# Editing a minibinder against FlgN

The target is the flagellar protein FlgN from Ectobacillus, possibly a single domain of it.

Target sequence: MYERFISCMKSIGSTYKEITSVGNQVHMLLIEKKVKDMQPLQMQVMKLLEELQQKEAEIASLLPSGSVEEVMLTSSEREYVEALVAEIRREEQNARQVLKRNQYALQLQISITENIVDCISDMHMEQHHNSQLFVNELL

Starting minibinder sequence: NKIKKKFEKKLEKLEKKLEKIEKKKKKSGDDDDMPLNHALASVYLRILKAYNQYQLDLYKEIVKERKN

Structure prediction before any mutation:
């Protein structure tokens, strides 16, 4: 029981690390304006989050009353689990920060693109050389 | 489940808008129609943002349900 609990916790930590890694790749593709290449990575992050839900459900099934303290009653095992929890919290925060950064970056690109459309409509400009190049890079 | 339904509804709306813009671009036959190209790019970015918002919402749900 203890060994399976530890294995599942390590798997959760690894999943958060994977989310961070893929999320960083999404950010790099956005910087390179390769928007169409981003969608497979977004799907991969969604898959990793769904796997994370399953692993969290597995941990819940290993706890008799939903209390982690019931599993770690020895002082040695408690110290090890507390170290794992701390590591998982760091990896969780890393993954969250990457996803938040991607959200902000996407919103900025949306605002830029839509502001250019509004400018074109208001000024009746036929061609916006820099604007056209930027949009073509995104597509 | 509520988060997933909200996302699916938003995605469906955006995909319909994408389809309309693609039809207009095909109908015009002008690949250099700047307003249509910008509208298409905006919808693509909004679809990607909708995916990312769902990821954040799902992440928040997972963390909220965790018991220490």
């Amino acid at each position: 029981m203890y060994e399976r609990f530890i294995s599942c916790m390590k798997s959760i930590g690894s999943t958060y690390k994977e989310i961070t890694s893929v999320g960083n790749q999404v950010h790099m593709l956005l910087i390179e304006k390769k928007v169409k290449d981003m969608q497979p990575l977004q799907m991969q992050v969604m898959k990793l989050l769904e796997e994370l839900q399953q692993k969290e459900a597995e941990i819940a099934s290993l706890l008799p009353s939903g209390s982690v303290e019931e599993v770690m009653l020895t002082s040695s095992e408690r110290e090890y689990v507390e170290a794992l929890v701390a590591e998982i919290r760091r990896e969780e925060q890393n993954a969250r920060q990457v996803l938040k950064r991607n959200q902000y970056a996407l919103q900025l690109q949306i605002s830029i693109t839509e502001n250019i459309v509004d400018c074109i409509s208001d000024m009746h400009m036929e061609q916006h050389h820099n604007s056209q190049l930027f949009v073509n890079e995104l597509l | 489940n509520k988060i997933k339904k909200k996302f699916e509804k938003k995605l469906e709306k955006l995909e319909k808008k994408l389809e309309k813009i693609e039809k207009k671009k095909k109908k015009s036959g002008d690949d250099d129609d700047m307003p249509l190209n910008h509208a298409l790019a905006s919808v693509y970015l909004r679809i990607l943002k909708a995916y990312n918002q769902y990821q954040l919402d799902l992440y928040k749900e997972i963390v909220k349900e965790r018991k220490n």

Nothing here has been measured: every structure and binding outcome is a computed prediction.

1. The starting design is the first reference, and this mutant changes its serine 42 to proline and glutamine 55 to methionine. Predicted affinity falls sharply, and no reliable bound arrangement emerges. In the reference, binder Ser42 hydrogen bonds to target Glu114, and binder Gln55 to the side chain and backbone of target Gln42. Neither replacement can reproduce these bonds, and proline tends to disrupt helices, so either edit could be responsible. Both are discarded.

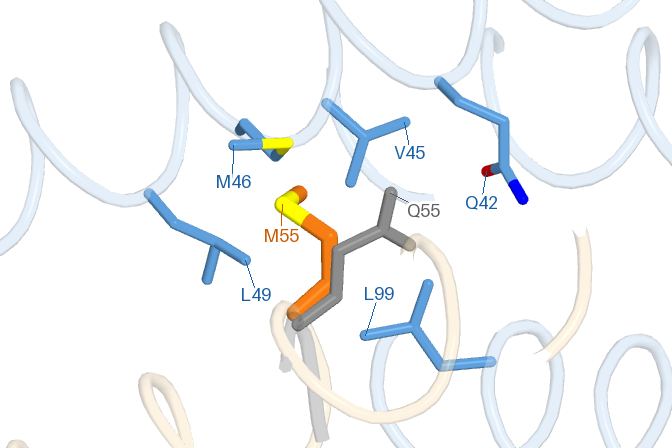
Glutamine 55 to methionine, overlaid on the reference pose near target Gln42, Val45 and Leu49, with the old side chain gray, the new one orange and target residues blue. Here and below, any dashes link polar atoms that lie close in one sampled model; the discussion ignores those that don't recur across predictions.

2. Changing glutamine 55 to phenylalanine is predicted to impair binding severely. The glutamine hydrogen bonds to target Gln42 and rests against target Val45 and Leu49, whereas the ring only grazes target Gln42 and Gln103. Binder His38 and Leu48 also lose hydrogen bonds, to target Ser131 and Gln42 respectively. The site seems to need a slender polar side chain, and Gln55 stays.

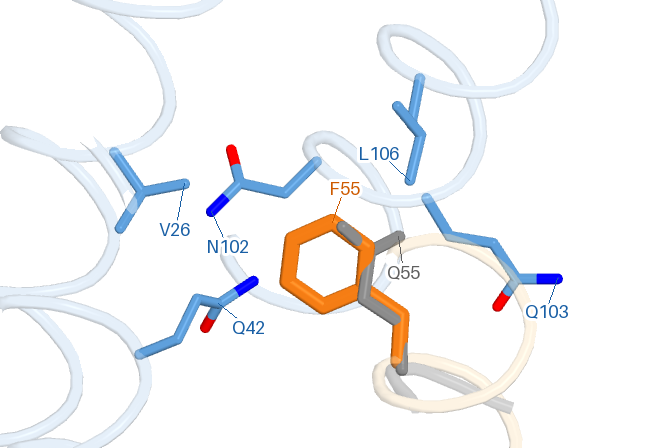
Glutamine 55 to phenylalanine near target Gln42, Gln103 and Leu106, with the old binder overlaid on the new pose.

3. With serine 42 changed to valine, the mutant is expected to be a stronger binder. Valine gives up serine's hydrogen bond to target Glu114 but still lies against that residue, and it reaches target Thr113 too. Farther along the helix, binder Asn52 gains a hydrogen bond to target Gln42. Extra nonpolar contact plausibly outweighs the lost bond. This mutant becomes the reference.

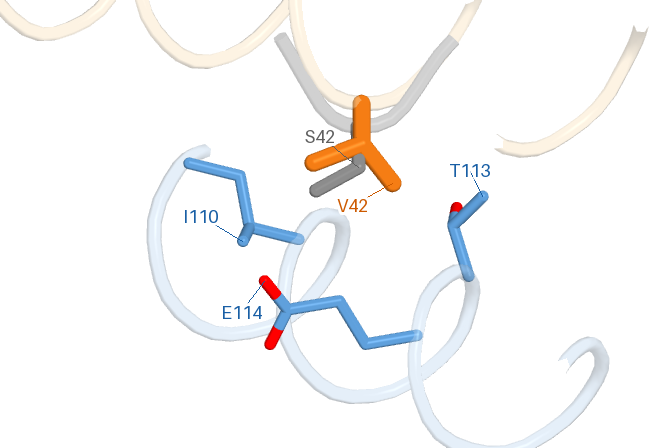
Serine 42 to valine beside target Ile110, Thr113 and Glu114.

4. Two edits, arginine 46 to glutamate and asparagine 52 to phenylalanine, bring a large predicted loss, with no trustworthy model of the complex. Binder Arg46 forms a salt bridge with target Glu114, which a glutamate would be expected to repel. Binder Asn52 hydrogen bonds to target Gln42, Gln103 and the backbone of Leu99, which a phenyl ring cannot do. The damage cannot be divided between the edits, and neither is kept.

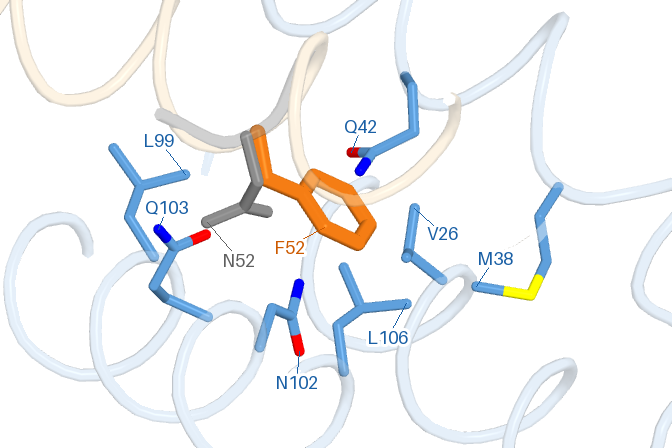
Asparagine 52 to phenylalanine, overlaid on the reference pose among target Gln42, Leu99, Asn102, Gln103 and Leu106.

5. Trimming isoleucine 47 to alanine is predicted to be very damaging. The isoleucine only brushes target Gln39 and the alanine makes no lasting contact, so direct contacts hardly explain the result. However, binder Leu48 and Tyr51 lose touch with target Gln39, and binder Asn52 loses its bond to target Gln42. Ile47 may support its neighbors or the binder's fold, and it is retained.

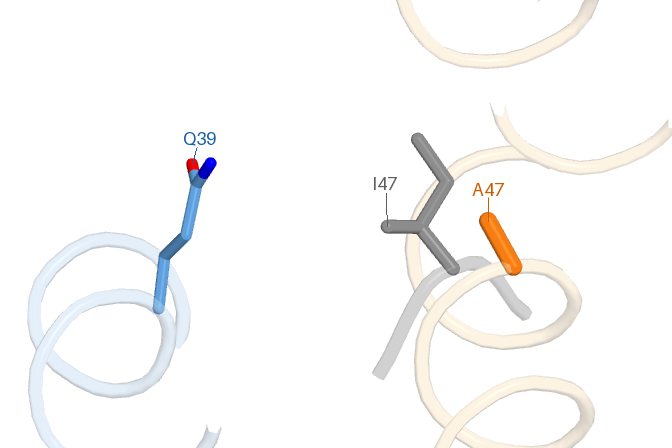
Isoleucine 47 to alanine near target Gln39.

6. When asparagine 52 becomes tyrosine, predicted affinity drops steeply and the binder cannot be placed with confidence. The small amide sits against target Asn102, Gln103 and Leu106 while hydrogen bonding to its surroundings. Tyrosine has a hydroxyl, but at the end of a ring that is probably too bulky for this space. An aromatic residue here is thus enough for a large predicted loss, without the second edit of mutant 4. The reference stands.

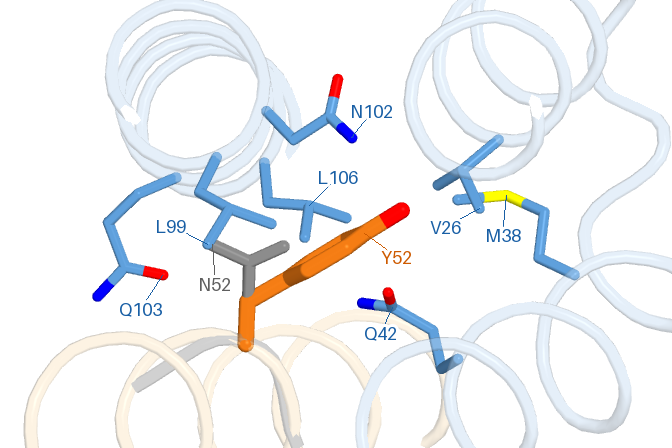
Asparagine 52 to tyrosine, overlaid on the reference pose among target Gln42, Leu99, Asn102, Gln103 and Leu106.

7. Changing isoleucine 62 to glutamate is expected to give a much weaker binder. The isoleucine nestles against target Leu49, Leu52, Gln53 and Glu56. Glutamate keeps contact with target Leu52 and Gln53 but leaves Leu49 and brings a negative charge close to Glu56. Repulsion and poorer nonpolar packing likely outweigh the new contacts made by nearby binder residues. The edit is dropped.

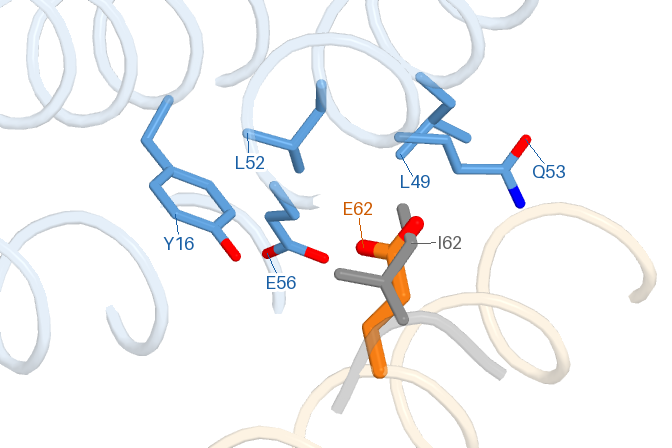
Isoleucine 62 to glutamate beside target Leu49, Leu52, Gln53 and Glu56.

8. Combining tyrosine 51 to leucine with leucine 58 to methionine is predicted to impair binding greatly. Binder Tyr51 spans target Gln39, Gln42, Met43 and Met46, while the smaller leucine reaches only Gln42 and Met46. Methionine at binder position 58 keeps target Leu49 and adds Met46. Losing the broad ring is the likelier cause, although neither edit is tested alone. The reference is unchanged.

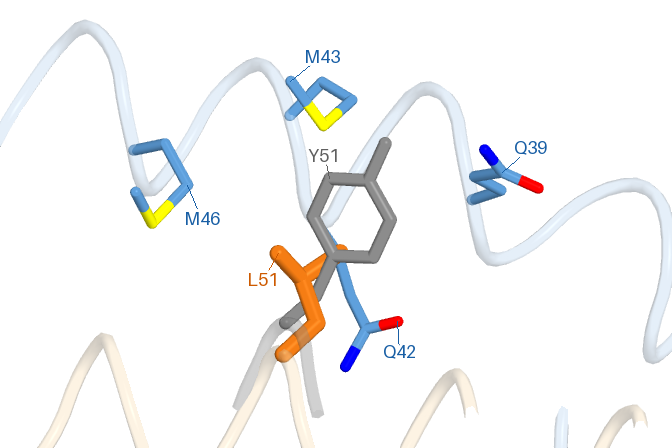
Tyrosine 51 to leucine beside target Gln39, Gln42, Met43 and Met46.

9. The next mutant changes isoleucine 62 to valine and valine 63 to proline, and predicted affinity falls. The shorter side chain at binder position 62 no longer reaches target Leu49. The proline touches target Glu56, where the old valine skimmed Glu92, and binder Arg66 loses its hydrogen bond to target Tyr16. Reduced packing, a distorted helix or both could account for this, and neither edit goes forward.

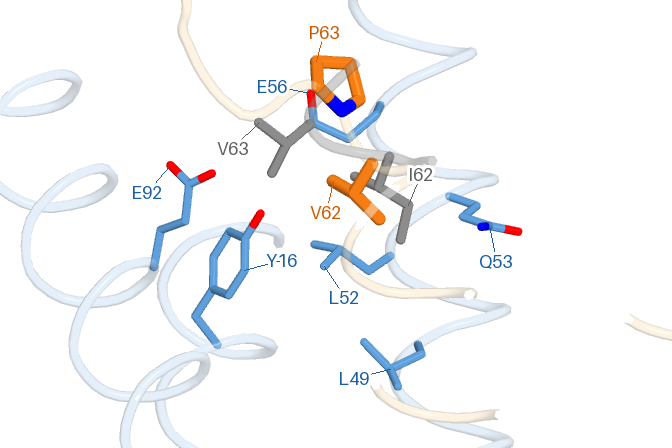
Isoleucine 62 to valine and valine 63 to proline near target Tyr16, Leu49, Glu56 and Glu92.

10. Switching lysine 60 to glutamate is predicted to be advantageous. The lysine has no persistent target contact, and the glutamate only just meets target Arg96. Binder Arg66 also gains contact with target Arg89, while binder Ile62 loses target Leu49. These small shifts explain little, but replacing a positive charge with a negative one near an arginine may help even without a salt bridge. The mutant, carrying Val42 and Glu60, becomes the reference.

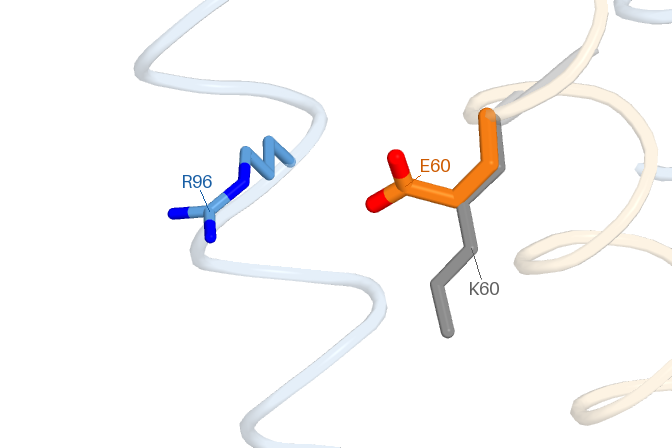
Lysine 60 to glutamate near target Arg96.

11. Changing lysine 4 to asparagine gives a predicted loss. From the binder's first helix, the lysine forms a salt bridge with target Glu50, whereas the shorter, neutral asparagine makes no sustained contact. Several hydrogen bonds disappear too, including those from binder Tyr54 to target Glu50 and binder Glu61 to target Gln53. The charge pair may help hold the binder in place, and Lys4 stays.

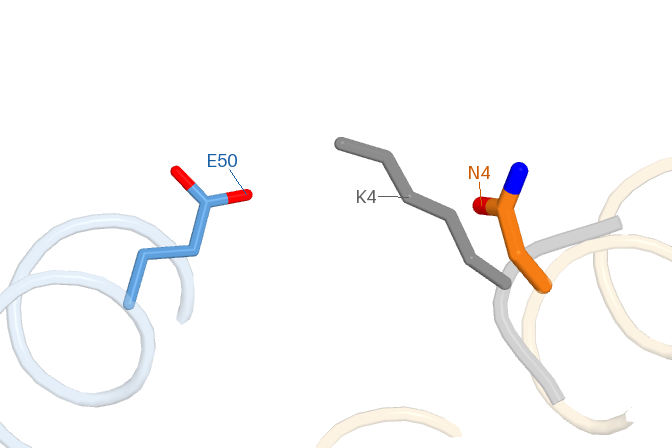
Lysine 4 to asparagine near target Glu50.

12. Replacing proline 35 with glutamate is predicted to be tolerated, with essentially no change in binding. The proline rests on target Ile120, while the glutamate instead hydrogen bonds to target Ser121. A nonpolar contact seems to be traded for a polar one of similar worth. The reference keeps its proline.

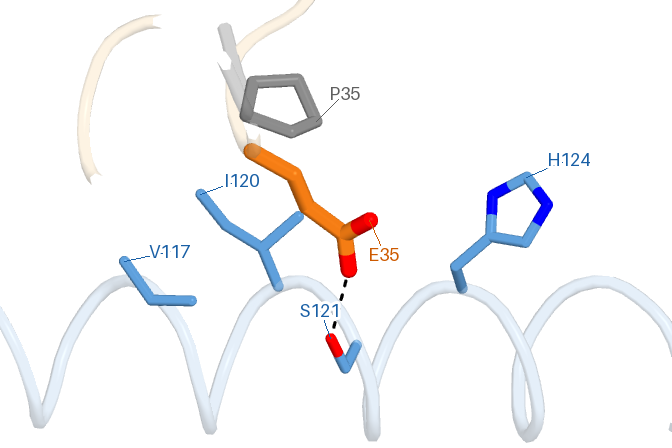
Proline 35 to glutamate near target Val117, Ile120, Ser121 and His124.

13. With alanine 39 changed to histidine and arginine 66 to leucine, predicted affinity plunges and no dependable binding mode is found. Binder Arg66 forms salt bridges with target Glu56 and Glu92 and hydrogen bonds to target Tyr16, none of which leucine can do. Binder Ala39 lies at the fringe of target Val117, where histidine might be crowded. Either edit could contribute, and both are set aside.

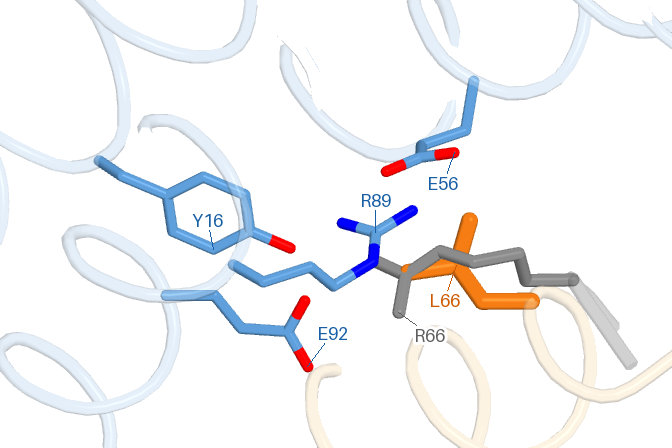
Arginine 66 to leucine, overlaid on the reference pose near target Tyr16, Glu56, Arg89 and Glu92.

14. Pairing glutamate 65 to phenylalanine with arginine 66 to glutamine is expected to yield a weaker binder. The ring lies on target Glu56, Ala57 and Ala60, where the glutamate had only faint contact with target Gln53. The glutamine hydrogen bonds to target Glu56 but lacks arginine's salt bridges and its bond to target Tyr16. Together with mutant 13, this suggests that the positive charge matters, though neither mutant isolates it. The reference stands.

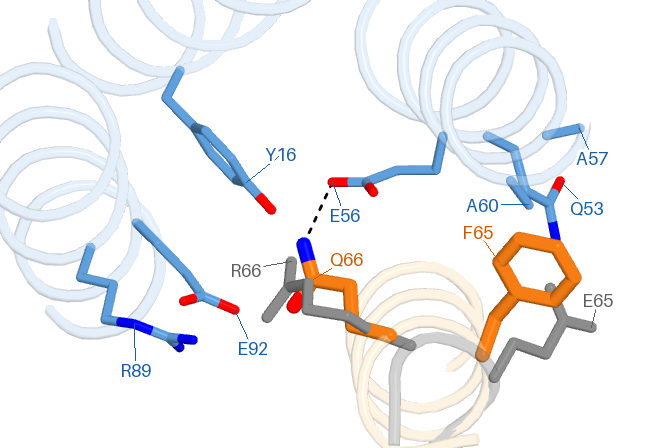
Glutamate 65 to phenylalanine and arginine 66 to glutamine near target Tyr16, Glu56, Ala57, Ala60 and Glu92.

15. Enlarging tyrosine 59 to tryptophan leaves predicted affinity about the same. Both rings lie against target Glu92 and Arg96. Tryptophan adds target Gln93 and hydrogen bonds to the backbone of Glu92 instead of its side chain, while binder Glu60 gains a salt bridge with target Arg96. The site apparently accepts either ring, and the added contacts bring no clear predicted benefit. Tyr59 remains.

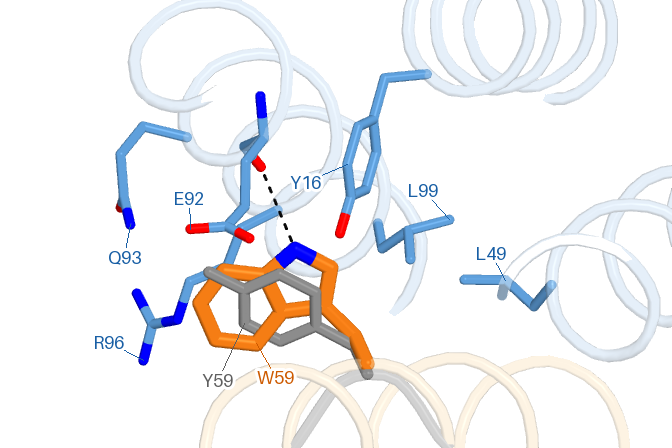
Tyrosine 59 to tryptophan beside target Glu92, Gln93 and Arg96.

16. Changing proline 35 to leucine and leucine 56 to isoleucine is predicted to improve binding. Binder Leu35 keeps proline's contact with target Ile120 and extends to His124. Binder Ile56 still touches target Leu99 and Gln103 but no longer Lys100. Wider packing at position 35 is a plausible reason, but the credit belongs to the pair. This mutant becomes the reference.

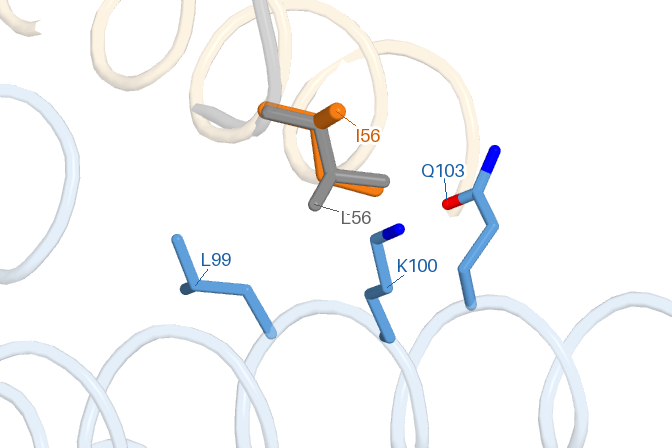
Leucine 56 to isoleucine beside target Leu99, Lys100 and Gln103.

The best design overall is mutant 16, which carries proline 35 to leucine, serine 42 to valine, leucine 56 to isoleucine and lysine 60 to glutamate. It is expected to be a much stronger binder than the starting design, and its interface is modelled with confidence.

Final sequence: NKIKKKFEKKLEKLEKKLEKIEKKKKKSGDDDDMLLNHALAVVYLRILKAYNQYQIDLYEEIVKERKN

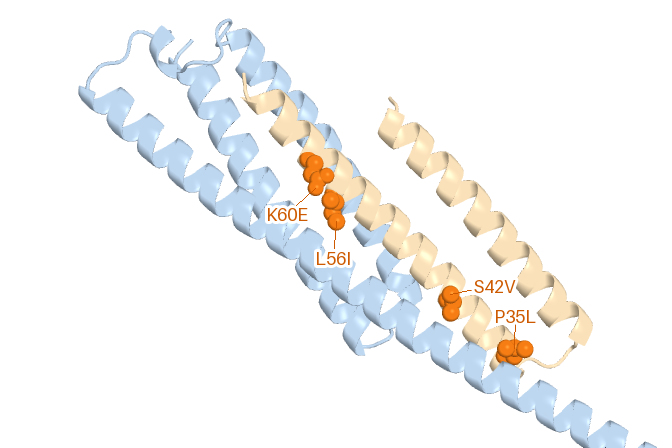
The whole final complex, with the target pale blue, the binder pale orange and the side chains that differ from the start as orange spheres.

For this target, the predictions favor a long binder helix with a snug polar center: a small amide at position 52 and a slender one at 55, both hydrogen bonding to target Gln42, with Asn52 also bonding to target Gln103. Around that center they favor nonpolar bulk, with binder Val42 against target Thr113, Tyr51 across target Met43 and Met46, Ile62 against target Leu52, and Ile47 despite its slight direct contact. Tyrosine or tryptophan suits binder position 59, and Leu35 and Ile56 are favored as a pair.

The predictions also favor complementary charges: binder Lys4 facing target Glu50, binder Glu60 near target Arg96 and, on evidence from paired edits only, binder Arg46 facing target Glu114 and binder Arg66 between target Glu56 and Glu92. They argue against aromatic rings at binder positions 52 and 55, a negative charge at 62, alanine at 47 and, less certainly, a smaller side chain at 51 or new prolines within the binding helix.